# Designing a minibinder for a putative quinol monooxygenase

The target is a putative quinol monooxygenase from Rhodobacterales.

Target sequence: MADPTVRIEGRLICRDRAQADRIAEFLVEHVRLTRAESACLSFEVTRDPADALVFVVSETFVDAAGFAAHKARMVGTVWAEISEGATRDYVVTGLAPADG

Starting binder sequence: SKRRKRLRRLKKAGKRIIKLLVEVSKKDQKSKEVRRIKEILKLILKMILIQYLAGKKGIKYDENSDGYLSVEELEAAANTAAERVKKAR

Folding the sequences together gives this model.
């Protein structure tokens, strides 16, 4: 049986310190809300101690439908507003089931 | 064109999600899995509609935002949702 798990690994790179500080302020709530989603298996976001503009991101979702629902939920939220313009240097794996 | 192909794929995905919503409405509504699938399908359809309407108007949607779903992501989501609806009774 193919593993439907979707995994996201990467870095959220803020445009400046003000944006990074705003994100850090909201981060606890953002993590709590994401972890409450039925499809969220894990969700970790940690500010890089070596670079105050960078957050290291590691996420897993049960399947592609759950991952899509997560992204859809964020439209129009405070998180989407404060994180606008930050660079998301992410690798997404597991989006398509493996064949054979 | 690239834009026209994207809009066609979005429309097709949206029609597919609507069909899945109809199908899941015939399942046991007391089931947590049925309720979860239905909620997920509604959220996916919302995003498809937003992106489709923006694309029809020529409005550029930020592809690097958290709320952006590529056509590939939407099609993968529809595939897995279809499997979950099929399994649910």
């Amino acid at each position: 049986m193919a593993d439907p798990t979707v995994r996201i690994e990467g870095r959220l790179i803020c445009r400046d310190r003000a944006q990074a500080d705003r994100i850090a302020e909201f981060l606890v709530e953002h993590v709590r809300l994401t972890r409450a989603e039925s499809a969220c298996l894990s969700f970790e976001v940690t500010r890089d101690p070596a670079d105050a503009l960078v957050f290291v991101v590691s996420e897993t979702f049960v399947d592609a439908a759950g991952f899509a629902a997560h992204k859809a939920r964020m439209v129009g939220t405070v998180w989407a507003e404060i994180s606008e313009g930050a660079t998301r240097d992410y690798v997404v794996t597991g989006l398509a089931p493996a064949d054979g | 064109s690239k834009r026209r192909k994207r809009l066609r794929r979005l429309k097709k995905a949206g029609k597919r999600i609507i069909k899945l919503l109809v199908e899941v409405s015939k399942k046991d509504q007391k089931s947590k899995e049925v309720r979860r699938i239905k909620e997920i399908l509604k959220l996916i359809l919302k995003m498809i509609l937003i992106q489709y309407l923006a694309g029809k108007k020529g409005i550029k949607y930020d592809e690097n935002s958290d709320g952006y779903l590529s056509v590939e992501e939407l099609e993968a989501a529809a595939n897995t949702a279809a499997e979950r609806v099929k399994k649910a009774r």

However plausible they seem, the structures and binding effects described here are computed, not measured.

## The binder's second helix and its neighbours

Would I regret ordering a binder with M to L at position 47 and D to Q at position 66? No, predicted binding improves on the start. Binder L47 keeps methionine's contact with target A72 but loses V75. In the binder's loop, Q66 trades aspartate's salt bridge to target R88 for a hydrogen bond, gives up a bond to W79 and gains one to the K71 backbone. Neither substitution can be credited alone, and both carry forward in the best design so far.

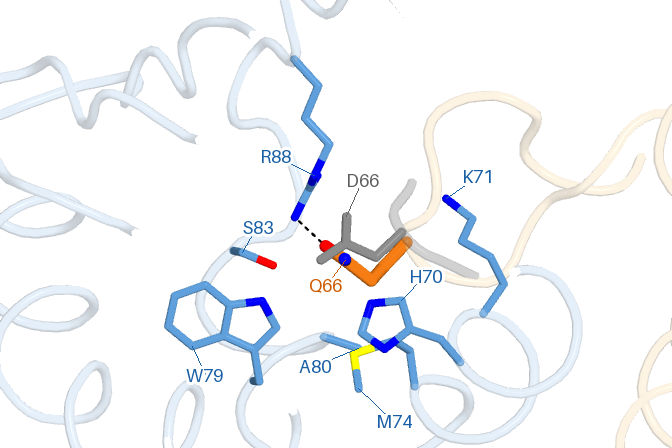
D to Q at position 66 near target K71, M74, W79 and R88, with the old side chain gray, the new one orange and target residues blue. In every panel, a dashed line is a polar contact in that particular model; some don't hold up in repeat predictions, and the text doesn't count them.

Would I to M at position 40, L to F at 43, L to N at 69 and T to V at 80 strengthen the grip? No, the predicted grip is far weaker, and the binder has no reliable placement. The original residues cover much of the target helix from A65 to A72. Making binder position 69 polar may spoil its fit against target F67 and A68, but any of the substitutions could contribute.

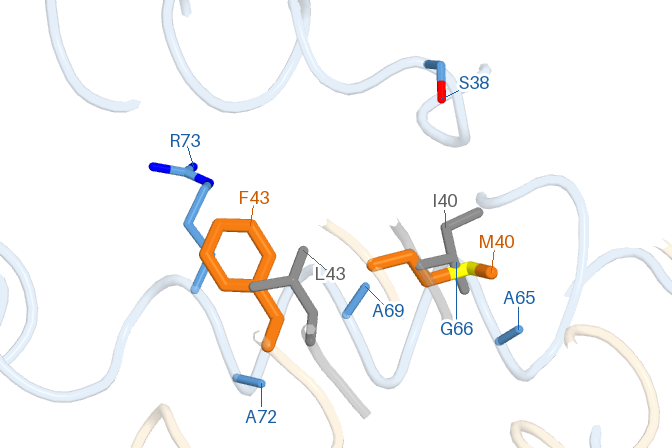
L to F at position 43 and I to M at 40, near target A65, A69 and A72.

Do N to E at position 64 and R to Y at 84 strengthen binding? No, modelled binding gets much weaker. Binder position 64 only grazes target R88 either way. Binder Y84 replaces a salt bridge to target D63 with a hydrogen bond and also touches A65. Meanwhile, binder I40 and I44 lose contacts and Q66 loses its backbone bond, suggesting a disturbance well beyond the substituted sites.

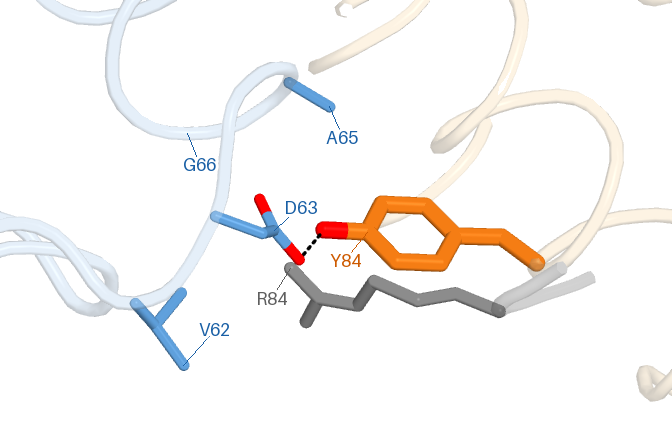
R to Y at position 84, beside target D63 and A65.

Would a variant with I to L at position 44, I to V at 50, E to P at 72 and A to K at 81 bind more weakly or more strongly than the best design so far? Far more weakly, by prediction, with no trustworthy bound arrangement. Of the original residues, only binder I44 makes substantial contact, with target A65 and A68. Reshaping it could matter, as could putting proline into the binder's third helix, but the causes cannot be separated.

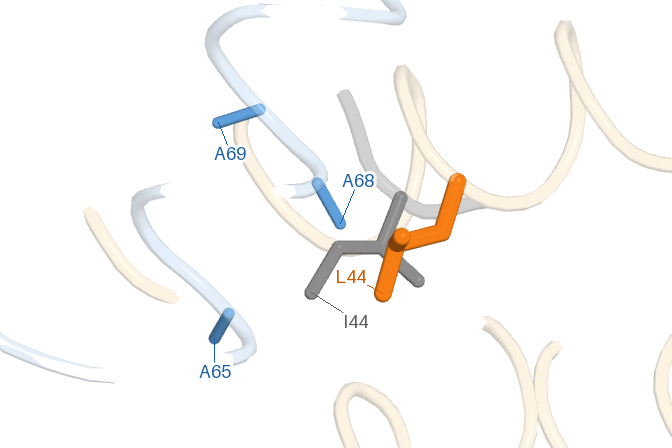
I to L at position 44, near target A65, A68 and A69.

## The binder's third helix and the target's G94 to D99 loop

Is A to Q at position 76 good or bad for binding? Good, the prediction says. Alanine on the binder's third helix only brushes target A64 and A96. Glutamine lies against A64 and L95 and hydrogen bonds to the backbone of G94 and A96. Its length and amide tip appear to suit a loop with backbone groups available for pairing, outweighing the loss of the bond from binder Q66 to target R88. This becomes the best design so far.

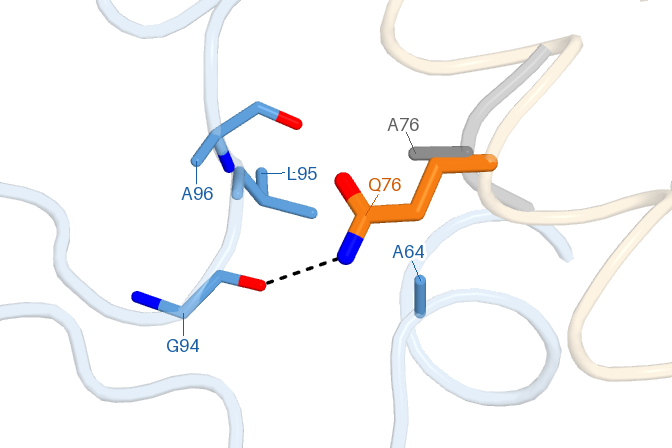
A to Q at position 76, with target A64, G94, L95 and A96.

What is the expected effect of L to I at position 41, S to N at 70, E to Q at 73 and A to L at 88? They are expected to enhance binding. Binder N70 hydrogen bonds to the target's P97 backbone and touches D99, where serine had no lasting contact. Binder Q73 keeps glutamate's contact with target L95 and adds a bond to the A96 backbone. Unlike charged glutamate, these amides can donate hydrogen bonds as well as accept them.

Binder positions 41 and 88 make no sustained target contact, so the amides are the likelier, though unproven, source of the gain. All four substitutions carry forward, even though binder E72 now sits near the similarly charged target D99.

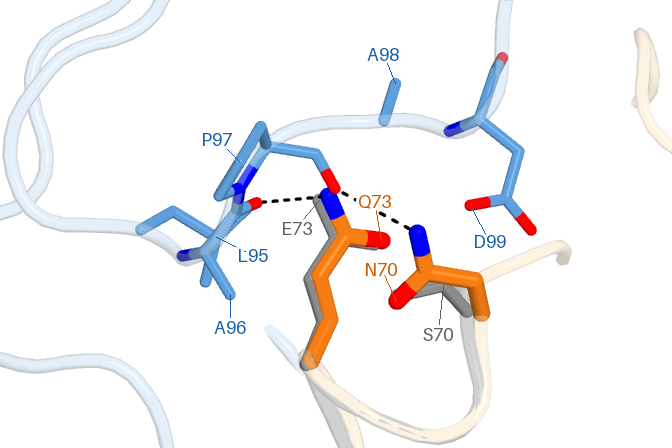
E to Q at position 73 and S to N at 70, along target L95 to D99.

## The binder's second helix and the loop that follows

Would I regret ordering A to K at position 54? Not really, as predicted binding is about the same. Neither residue at this site on the binder's second helix holds a contact with the target, so the added charge presumably has no partner. Alanine stays.

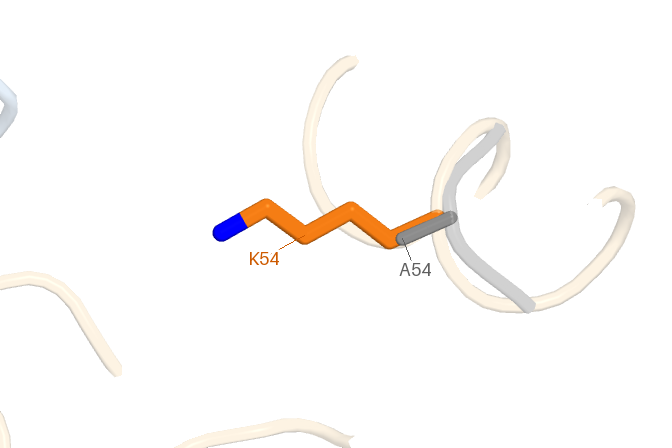
A to K at position 54, with no target residue close enough to be drawn.

Would I to L at position 40, Q to Y at 66, N to S at 70 and Q to E at 73 tighten the binder's hold? No, the modelled hold weakens sharply. Reverting binder positions 70 and 73 removes the bonds to the target backbone at P97 and A96. Binder L40 loses target A69, while Y66 exchanges the K71 backbone bond for a bond to W79. The result fits the idea that the loop bonds matter, without isolating them.

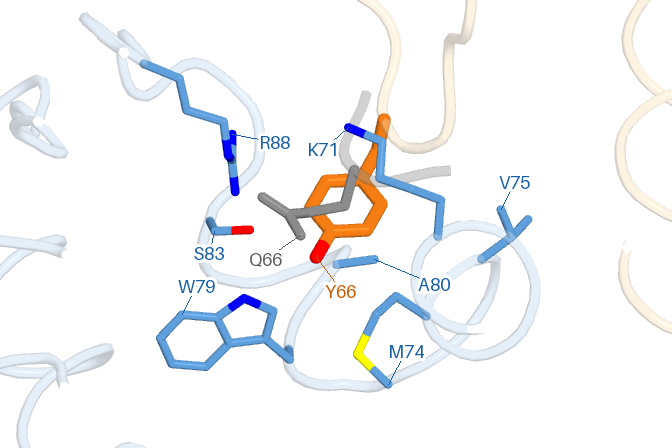
Q to Y at position 66, among target K71, M74, W79, A80 and R88.

Do I to V at position 44, L to K at 47, G to L at 67 and E to M at 72 strengthen binding? No, computed binding is much weaker, and no dependable complex emerges. Binder I44 and L47 had rested against target A65 and A72, which may suit a shorter or charged replacement poorly. Losing glycine could also strain the binder's loop. Any benefit from removing the negative charge near target D99 is hidden.

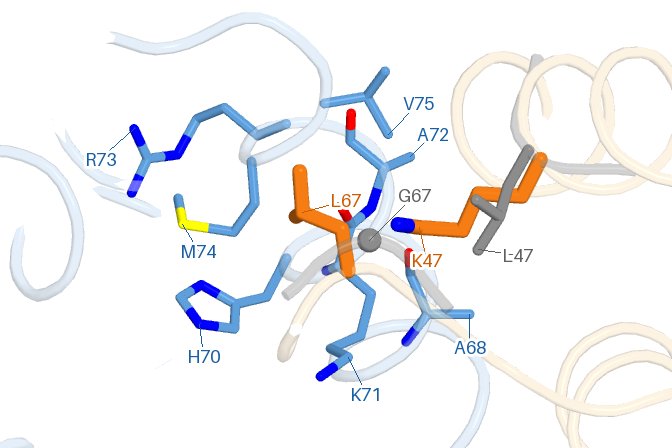
L to K at position 47 and G to L at 67 near target K71, A72 and V75, with the variant laid onto the earlier design's pose.

Would L to M at position 69 make binding weaker or stronger? Probably neither, since the predictions are roughly equal. From the binder's loop, methionine touches target F67, A68 and K71 just as leucine does. A flexible hydrophobic side chain of similar size seems to fill the same space, and leucine is retained.

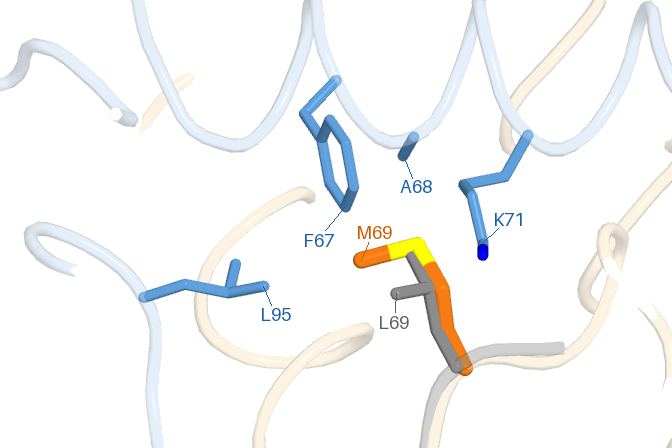
L to M at position 69, against target F67, A68 and K71.

Is Q to F at position 66 good or bad? Neither, for predicted binding. Binder F66 cannot be credited with glutamine's bond to the target's K71 backbone, which disappears, but it keeps M74, A80 and R88 and adds V75 and W79. More hydrophobic contact plausibly offsets the lost bond. Glutamine remains.

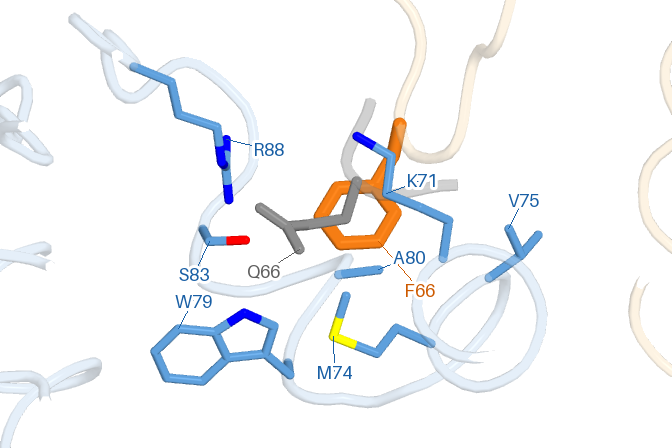
Q to F at position 66, among target M74, V75, W79, A80 and R88.

## Along the target's D63 to R73 stretch

What effect should we expect from R to S at position 84? Essentially none on predicted binding. Serine on the binder's third helix hardly reaches target D63, so the salt bridge goes. That pairing apparently contributes little, which also suggests its loss alone does not explain the earlier tyrosine variant. Arginine is kept.

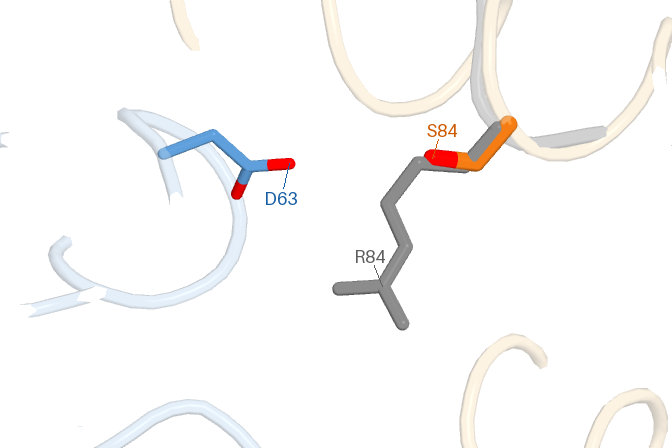
R to S at position 84, near target D63.

Is A to E at position 77 an order I'd regret? Probably, because predicted binding gets far worse and the binder finds no convincing position. Binder A77 lightly touches target A64, A65 and A68. Glutamate likely brings too much bulk, along with an unpaired charge, to this small nonpolar patch.

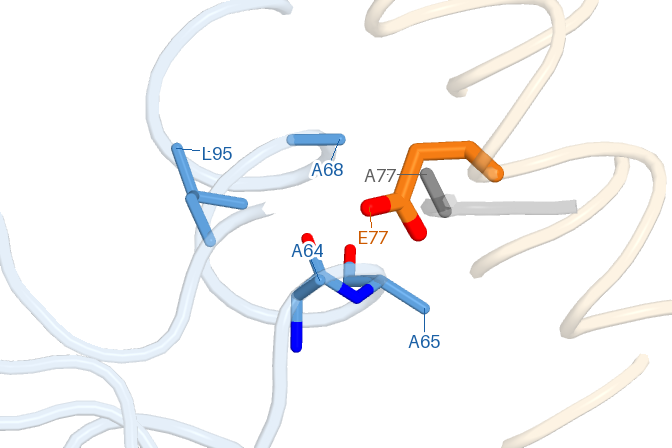
A to E at position 77, facing target A64, A65 and A68.

Would L to K at position 43 strengthen the grip? No, the predicted grip stays roughly where it was. Binder K43 still lies against target A69 and A72. Its hydrocarbon stem can probably stand in for leucine while the charged tip stays in water. The substitution is not adopted.

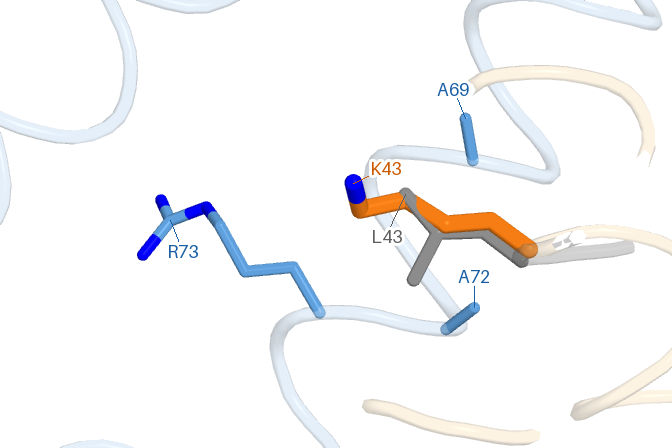
L to K at position 43, beside target A69 and A72.

Does A to L at position 77 strengthen binding? No, modelled binding drops steeply. Leucine makes fuller contact with target A64 and A68, but the whole binder shifts. Although some new contacts form, binder R36, I40 and I44 lose target S38, A69 and A65 respectively. With glutamate and leucine both faring badly, size looks like the shared problem: alanine seems to let the helices sit close.

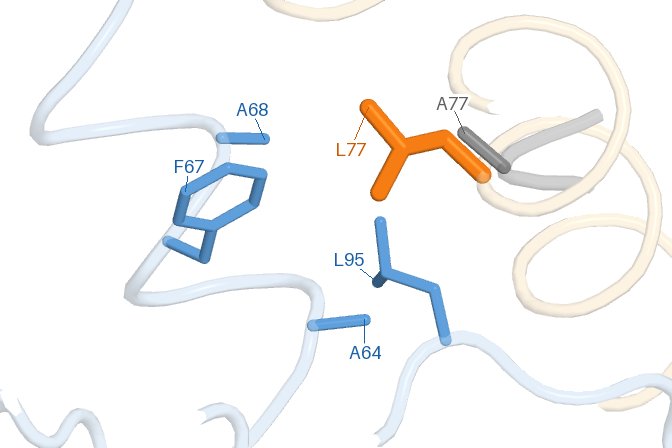
A to L at position 77 near target A64 and A68, with the old binder laid onto the new pose.

Would L to W at position 47 with T to Y at 80 bind more weakly or more strongly than the best design so far? Much more weakly, according to the prediction. Binder W47 adds target V75, and Y80 reaches P4 and A64. However, threonine's bond to the target's A65 backbone disappears, as does the bond from binder K46 to the A72 backbone. Either large ring, or both, may prevent a close fit.

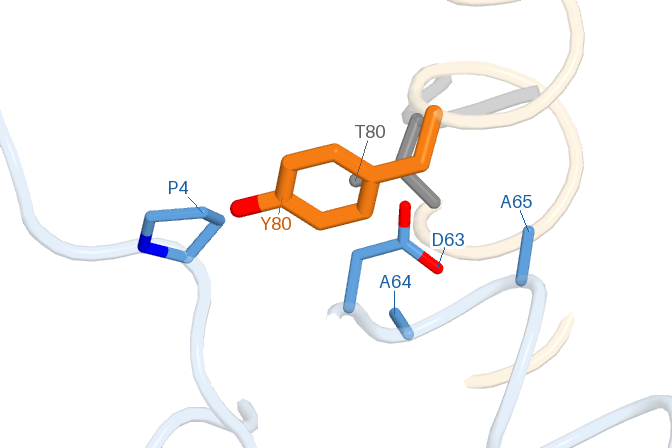
T to Y at position 80, with target P4, D63, A64 and A65.

Good or bad: L to W at position 69? Bad, with a large predicted loss of binding. Binder W69 keeps target F67, A68 and K71 and even adds L95, so the contacts do not explain the decline. Since methionine is tolerated, the rigid, bulky ring may simply be too much for the site.

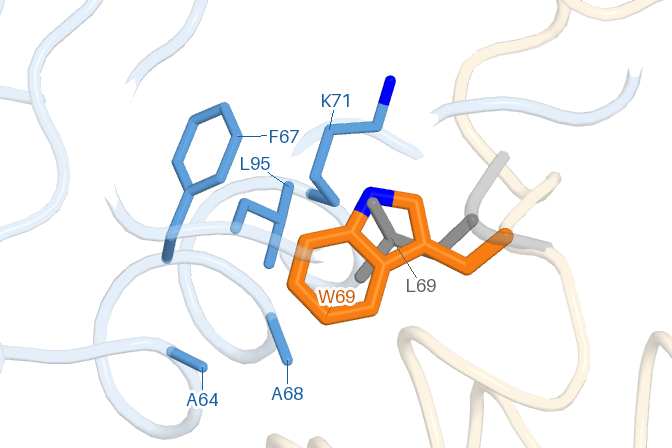
L to W at position 69, among target F67, A68, K71 and L95.

What is the expected effect of L to F at position 43? Binding is expected to stay about the same. Binder F43 keeps target A69 and A72 and adds R73. Together with the lysine result, this suggests a roomy, forgiving site, and makes phenylalanine an unlikely sole cause of the earlier loss in combination. Leucine stays.

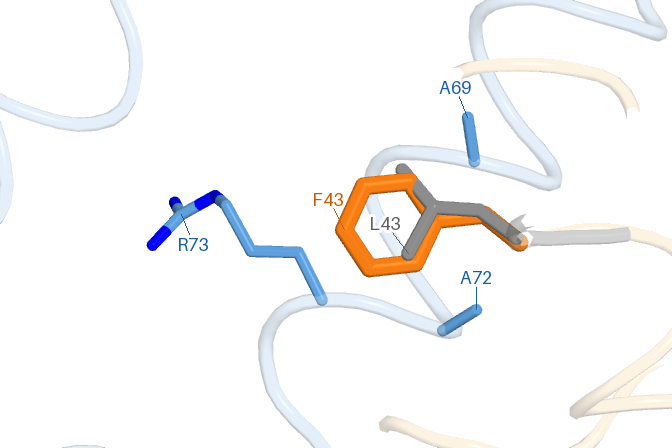
L to F at position 43, beside target A69, A72 and R73.

Would I regret ordering R to Q at position 6 with T to V at 80? Not really, since computed binding hardly changes. Position 6, on the binder's first helix, has no lasting target contact either way. Binder V80 loses the bond to the target's A65 backbone but touches both D63 and A65. Valine resembles threonine in shape, so a compact fit may matter more here than the hydroxyl. Neither substitution is kept.

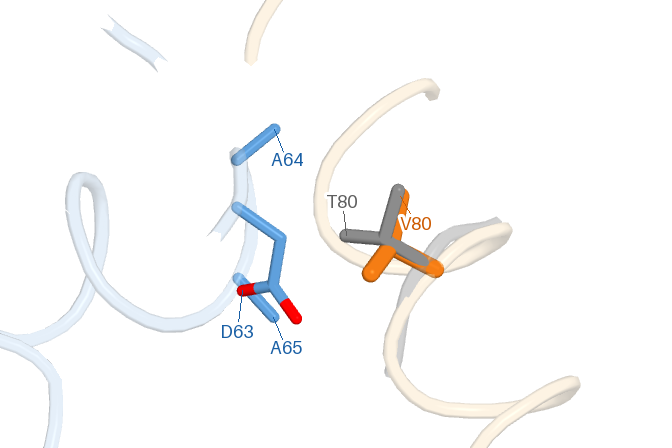
T to V at position 80, near target D63, A64 and A65.

## The whole interface

The best design overall is the variant that introduced N70 and Q73. It also carries I41, L47, Q66, Q76 and L88. Its interface is modelled with confidence, and it is predicted to bind far better than the start.

Final binder sequence: SKRRKRLRRLKKAGKRIIKLLVEVSKKDQKSKEVRRIKEIIKLILKLILIQYLAGKKGIKYDENSQGYLNVEQLEQAANTAAERVKKLR

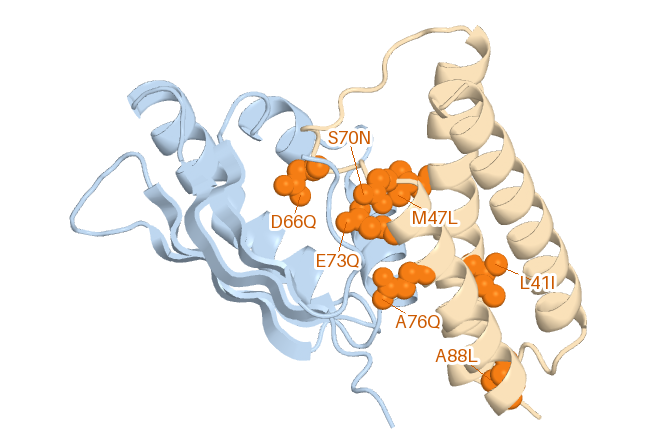
The final complex, with the target pale blue, the binder pale orange and side chains that differ from the start as orange spheres.

The predictions favor neutral amides reaching the backbone of the target's G94 to D99 loop. Binder Q76 has the clearest support, while N70 and Q73 are supported only as part of a group.

Against the alanine-rich target helix, they favor a close, mostly nonpolar fit. Binder I40, I44 and L47 supply it, though none was varied alone. Binder position 69 suits leucine or methionine, 77 appears to need a side chain as small as alanine, and 80 accepts compact threonine or valine. There is more freedom at binder position 43, which takes leucine, lysine or phenylalanine, and at 66, which takes glutamine or phenylalanine. The salt bridge from binder R84 appears dispensable.

Above all, the predictions argue against enlarging binder position 77 or placing tryptophan at 69, and they urge caution with large rings at 47 and 80. Extra contact seems to help on this target only when the rest of the binder can stay closely seated.